A minibinder against a bacterial DUF1353 domain-containing protein

The binder covered a mostly nonpolar stretch of helix and a neighbouring tryptophan-bearing loop on the target, a bacterial DUF1353 domain-containing protein. Positively charged side chains lined the edges of this surface.

Target sequence: MKTTAIKVEGIELIVPDFLVDLWPHHLRLDDFPSFCGAGSGLGDAIVPEKCWGLVLSPACFIHDISWLVCEASWAGFHQSNSMFVHNMLALNSRSRWLLKQLRAYRIVSYFNAVDTVGAHYFWADKKHARAADPLAIAGVRSRLDRLGITAT

Starting binder, 72 residues: NDDGDLSDAAYEAFDDLADAMEELRSSDDIEGDVAAVLDAYDVAMANLKDGELKYFARRFVNNFLEEVVASQ

Predicted structure:
């Protein structure tokens, strides 16, 4: 899956290429809509919306989309999860050093859970074999429109 | 799951603990600065619910104090 780095509020996030033009610039990172819970396909116990006050939802948003549009393969799964941990750590970059370290320990545990237990959810919901399948992208675009999350 | 929000009191306590630990790293009064870290640590733990943040903070502070002692 092809990816691009974008800068949002001074934070560098890694996203699928097609999401660059769809990024919801009207949303603030620290007040982002909920994407980490059961509605995201990850389950409530794996990744919370906040990590001790740090909002993780932007990373969950990218991760949910990355799972939908990556190749139906272990390589696609692991690439999407690698992007997830990188984006969570990027959101943590603004934390003061003590909470940054404690939050980083917890973020790594979220990654480990997603990279192991998450495989069950990934394969159960994977519909498209090819990376960046036009139907998968159209499905993401339609879902964002229904949620009122549009890049105009 | 115990790790959603963090109260203002807990944020302040972690800031005070971070300050005490920084002071100990450069300390000429090891015994006095260890006492300050332990006092700030107790305040931070009193402002946390039982759960993973309390567990991780305890382990992190204990490892930090062990390293300071080992460097004496």
């Amino acid at each position: 899956m092809k990816t691009t780095a974008i800068k949002v509020e001074g934070i560098e996030l890694i996203v699928p290429d097609f999401l660059v033009d769809l990024w919801p610039h009207h949303l603030r990172l620290d007040d982002f809509p909920s994407f980490c819970g059961a509605g995201s396909g990850l389950g409530d116990a794996i990744v919370p919306e906040k990590c001790w006050g740090l909002v993780l939802s932007p990373a969950c948003f990218i991760h949910d989309i990355s799972w939908l549009v990556c190749e139906a393969s272990w390589a696609g799964f692991h690439q999407s999860n690698s992007m997830f941990v990188h984006n969570m750590l990027a959101l943590n970059s603004r934390s003061r050093w003590l909470l940054k370290q404690l939050r980083a320990y917890r973020i790594v545990s979220y990654f480990n859970a997603v990279d192991t237990v998450g495989a069950h959810y990934f394969w159960a919901d994977k519909k498209h074999a090819r990376a960046a399948d036009p139907l998968a992208i159209a499905g993401v675009r339609s879902r964002l429109d229904r949620l009122g999350i549009t890049a105009t | 799951n115990d790790d959603g929000d963090l109260s203002d009191a807990a944020y302040e306590a972690f800031d005070d603990l971070a300050d005490a630990m920084e002071e100990l790293r450069s300390s000429d009064d090891i015994e006095g600065d260890v006492a300050a870290v332990l006092d700030a640590y107790d305040v931070a733990m009193a402002n946390l619910k039982d759960g993973e943040l309390k567990y991780f903070a305890r382990r992190f502070v204990n490892n930090f104090l062990e390293e300071v002692v080992a460097s004496q």

All structures and outcomes here were computed, so each effect on binding is a model's estimate and was never measured.

The target's helix presented W97, L98, L99, Q101, L102, R103, Y105 and R106, with R96 just before it, and its loop presented K50, W52 and G53. The binder met them with its N-terminal loop and its first and third helices. Each variant was made from, and compared with, the best design so far, called the template.

1. Y11E replaced a tyrosine in the binder's first helix that lay against target L99 and hydrogen-bonded to target R103. Once it was made, the predicted interaction was strengthened, and this variant became the template. The glutamate only grazed L99, so direct contacts did not explain the gain, though a negative charge may have suited the positive surroundings.

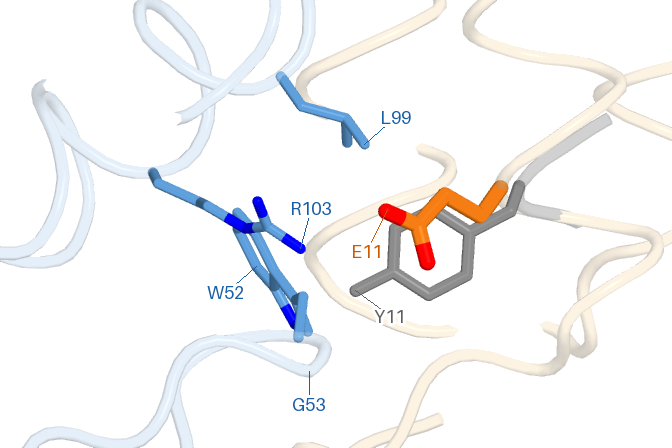
Y11E near target W52, G53, L99 and R103, with the old side chain gray, the new one orange and target residues blue. In every panel, a dashed line is a polar contact in that particular model; the description keeps to bonds found in a majority of the models.

2. A18P replaced a first-helix alanine that rested on target W97 and L98. The model's verdict was that the binder bound worse, and the template was kept. No reliable bound arrangement emerged. Proline lacks a backbone amide hydrogen and probably distorted the helix where it met the target.

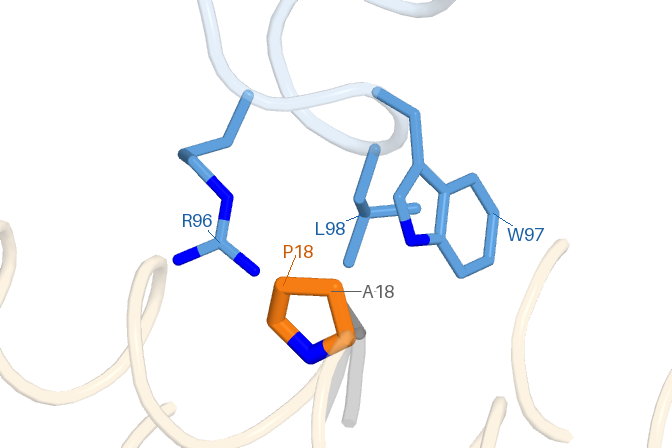
A18P near target R96, W97 and L98.

3. E52G removed a glutamate in the binder's third helix that formed a salt bridge with target R106. All told, the variant was predicted to bind no differently, and it was not adopted. The glycine merely brushed target W52, suggesting that the lost charge pair had contributed little.

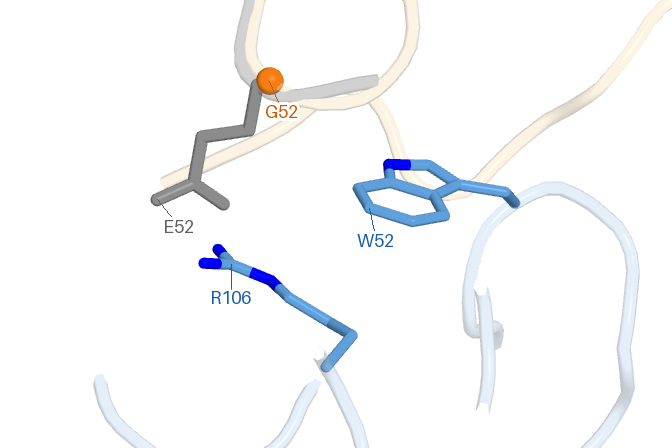
E52G near target W52 and R106.

4. L17V shortened a first-helix leucine that sat against target L98. Following this replacement, the binder was expected to bind less tightly, so the leucine stayed. Valine still reached L98, while binder E11 settled onto target L99 and binder D50 gained a hydrogen bond to target W52. These contacts did not account for the loss, but valine's branching near the backbone suits helices poorly, and it may have fitted less snugly.

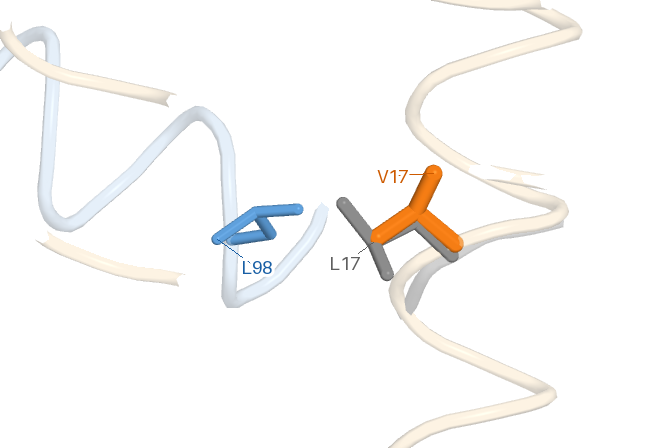
L17V near target L98.

5. A18G+E22Q+R25G changed one face of the first helix. Binder A18 had rested on target W97 and L98, E22 had both leaned on and hydrogen-bonded to W97, and R25 had grazed it. Swapping in this set left a stronger predicted binder, which became the template. G18 only skimmed W97 and L98, Q22 lay against W97 without the hydrogen bond, and G25 made no lasting contact. Elsewhere, binder E11 gained packing on target L99, while binder L53 lost it on target L102 and binder F60 on W97. Smaller residues may have let the helix seat better, and losing an arginine may have eased repulsion, but no single replacement could be credited.

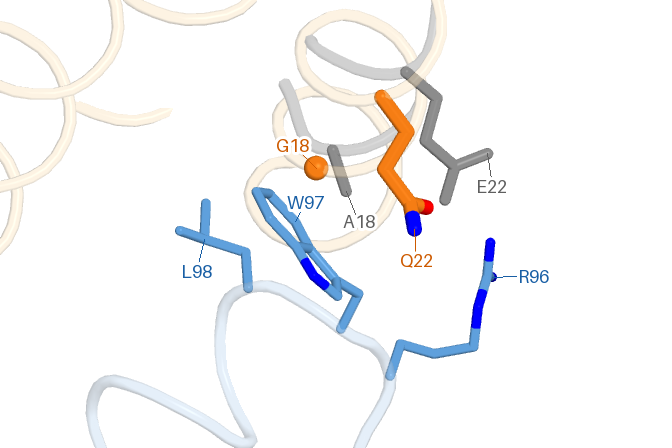
A18G and E22Q near target R96, W97 and L98.

6. L6N+Q22N+F56L altered the binder's loop leucine, which touched target W52 and L99, its glutamine on target W97, and a third-helix phenylalanine on target W52 and Y105. The combination seemed highly unfavorable to predicted binding and was discarded. The model could not place the binder with confidence. Losing nonpolar contact in several places was a plausible cause, although the individual shares were unknown.

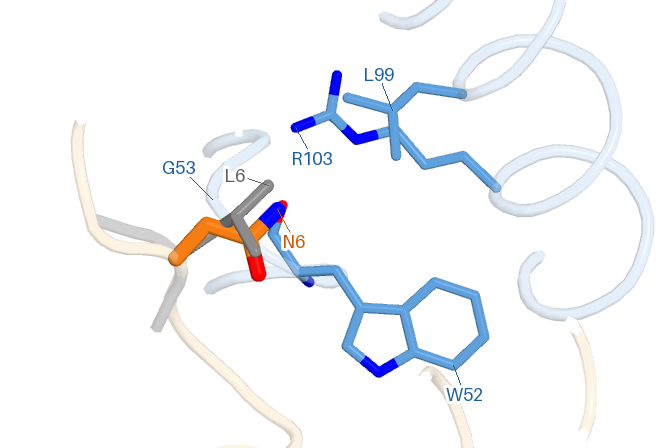
L6N near target W52, G53, L99 and R103.

7. F64Y added a hydroxyl to a third-helix phenylalanine that lay against target W97. With this replacement, the computed interaction was preserved at about the template's level, and F64 was retained. Tyrosine met W97 too, so the shared ring presumably supplied what the contact needed.

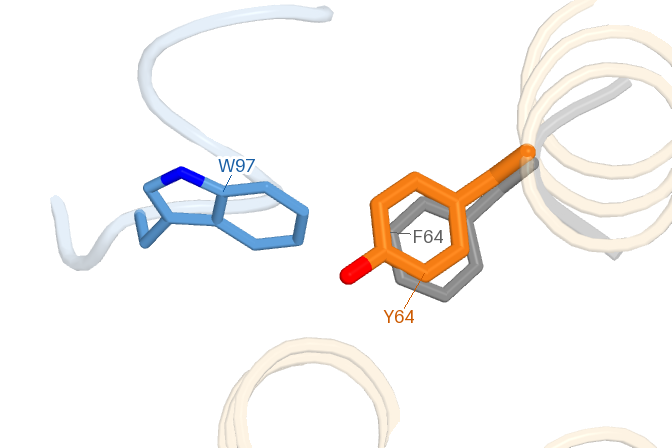
F64Y near target W97.

8. F60L replaced a third-helix ring that fitted against target L98, Q101 and L102. The prediction was that it made the binder bind worse, and the template stood. Leucine kept L98 and L102 but lost Q101, while binder L53 regained contact with L102. The smaller side chain probably filled this central site less completely.

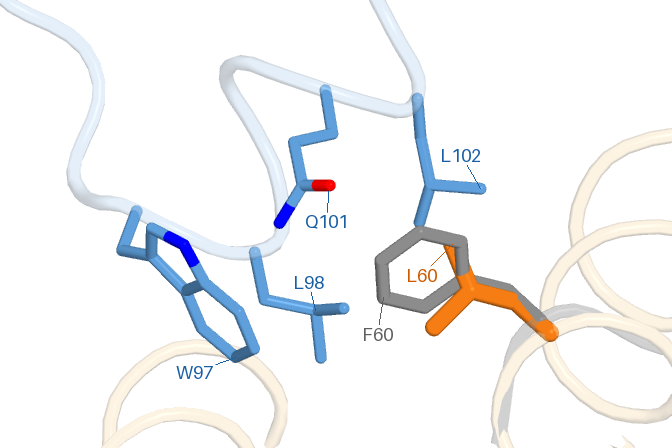
F60L near target W97, L98, Q101 and L102.

9. D3V+G18W+F56L replaced the binder's loop aspartate, which grazed target W52, its glycine beside target W97 and L98, and its phenylalanine on target W52 and Y105. Altogether, the variant was predicted to bind far more weakly and was dropped. It had no dependable pose. Tryptophan may have been too bulky at the close approach of position 18, but the other replacements could have contributed, particularly as F56L had also been in variant 6.

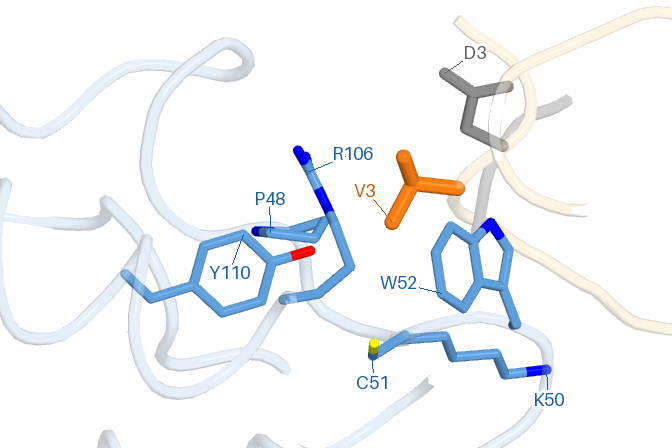
D3V near target P48, K50, C51, W52, R106 and Y110.

10. D5Y replaced a binder loop aspartate that formed a salt bridge with target K50. Afterwards, the binder was expected to bind about as tightly as the template, which was kept. Tyrosine made only glancing contact with target W52 and G53. The salt bridge was apparently dispensable, perhaps because water competes for charges at an interface's rim.

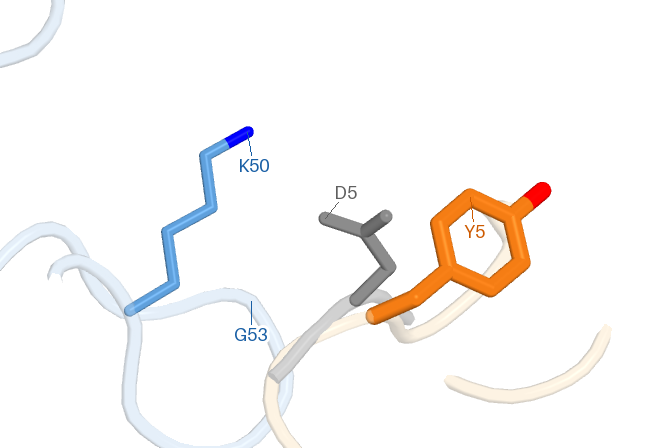
D5Y near target K50 and G53.

11. F56A removed the binder ring that lay against target W52 and Y105. Swapping in alanine left an about equally good predicted binder, and the template did not change. A56 just brushed target W52 and L102, while binder E52 came to rest on W52, perhaps compensating. The ring thus looked optional, which shifted suspicion in variants 6 and 9 toward the other replacements, although F56L itself was never tested alone.

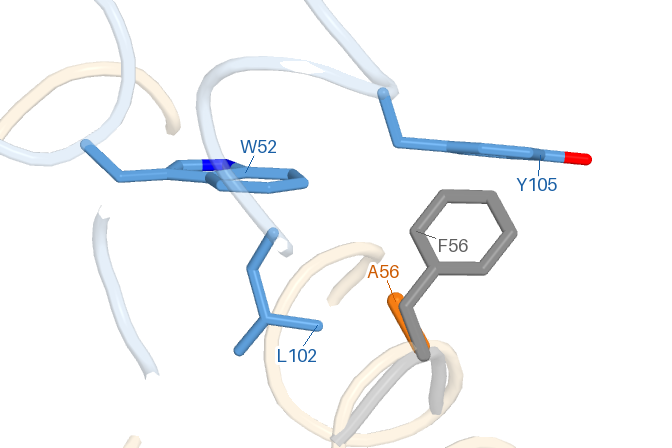
F56A near target W52, L102 and Y105.

12. G4I added a side chain to a binder loop glycine whose backbone hydrogen-bonded to the backbone of target W52 and G53. It appeared inconsequential for predicted binding and was not carried forward. Isoleucine kept those bonds and added contact with target P48. This position probably worked through its main chain, which both residues could supply.

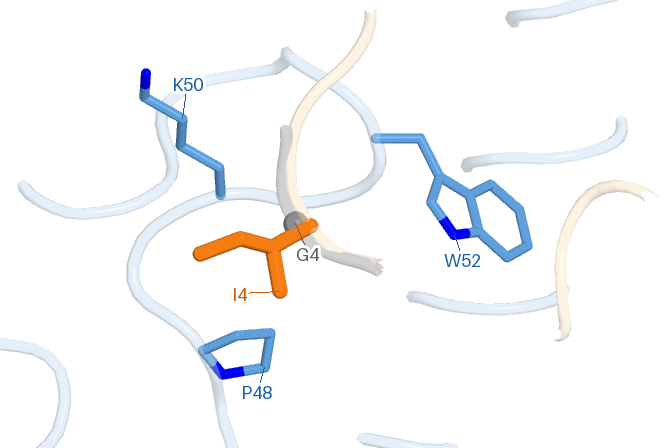
G4I near target P48, K50 and W52.

13. L38R replaced a leucine in the binder's second helix that had no lasting contact with the target. Once it was made, the modelled interaction was strengthened, and this variant became the template. The arginine also stayed clear of the target, though binder D3 gained a hydrogen bond to target W52. Any benefit was presumably indirect, perhaps through the binder's own fold, and the contacts left it largely unexplained.

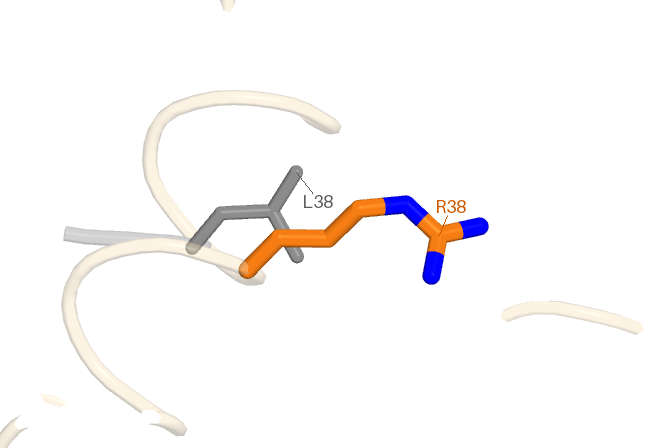
L38R, with no target residue near enough to be drawn.

14. L53M replaced a third-helix leucine that touched target W52 and L102. By the model's account, the binder bound no differently, and the leucine was retained. Methionine kept only the W52 contact, and binder D3 lost a hydrogen bond to W52 and its salt bridge with target R106. Another flexible nonpolar side chain seemed sufficient here, and those polar contacts seemed expendable.

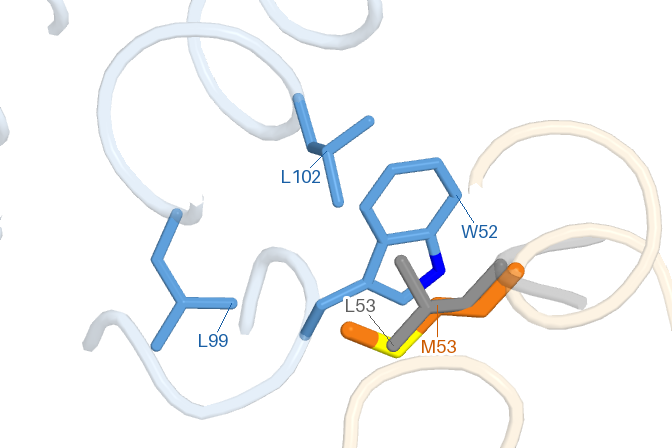
L53M near target W52, L99 and L102.

15. L6K replaced the binder's loop leucine, which lay against target W52 and L99. All told, the variant was predicted to bind far more weakly and was set aside. Lysine still touched W52 but lost L99. Binder D3 also lost a hydrogen bond to W52, binder D5 its salt bridge with target K50, and binder F64 its contact with target W97. A positive charge in this nonpolar site near target R103 probably unseated the loop and shifted the binder. This fitted the result for variant 6, which also made position 6 polar.

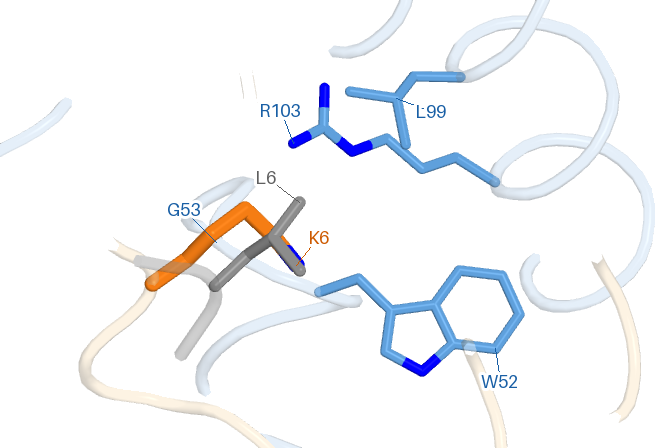
L6K near target W52, G53, L99 and R103.

16. N1M replaced the binder's first residue, which grazed target R106. Following the replacement, the binder was expected to bind about as tightly as before, and the template was kept. Methionine made no persistent contact. Binder E11 gained a salt bridge with target R103, while binder D3 lost its salt bridge with R106 and a hydrogen bond to target W52. The chain end was probably too loosely held to matter much.

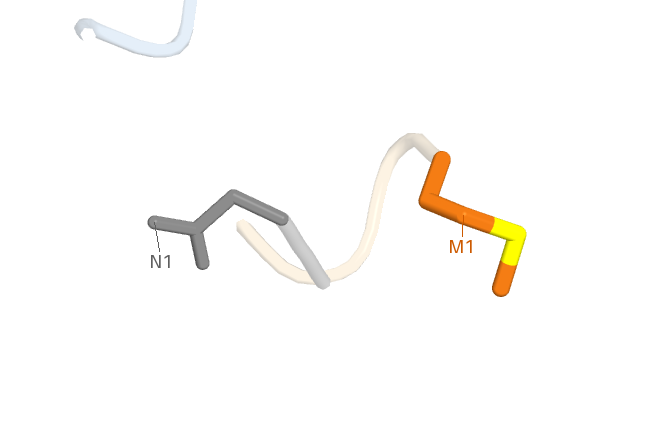
N1M, with the old binder overlaid on the new pose and no target residue near enough to be drawn.

The best design was variant 13, carrying Y11E+A18G+E22Q+R25G+L38R. It was predicted to bind far better than the starting binder, with a confidently modelled interface.

Final binder: NDDGDLSDAAEEAFDDLGDAMQELGSSDDIEGDVAAVRDAYDVAMANLKDGELKYFARRFVNNFLEEVVASQ

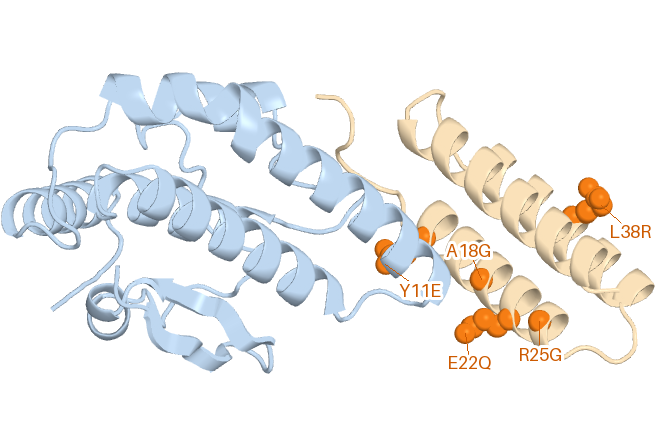
The whole final complex, with the target pale blue, the binder pale orange and side chains that differ from the start as orange spheres.

The predictions favored a binder that covered the target's nonpolar surface with well-fitted side chains: leucine at binder position 6 against target W52 and L99, leucine at 17 against target L98, and phenylalanine at 60 across target L98, Q101 and L102. Binder F14 and M21 also covered this surface but were never varied. Near target W97, the model preferred glycines at binder positions 18 and 25 with glutamine at 22, as a set, and accepted phenylalanine or tyrosine at 64. It also preferred glutamate at 11 and arginine at 38, for less clear reasons.

Backbone hydrogen bonds from binder position 4 to the target's loop survived a change of side chain. Binder positions 1, 5, 52, 53 and 56 each tolerated a single replacement, and the rim salt bridges that were removed seemed individually dispensable. The predictions argued against lysine, and probably other polar residues, at binder position 6, against shrinking 17 or 60, and against proline, and possibly bulky residues, at 18.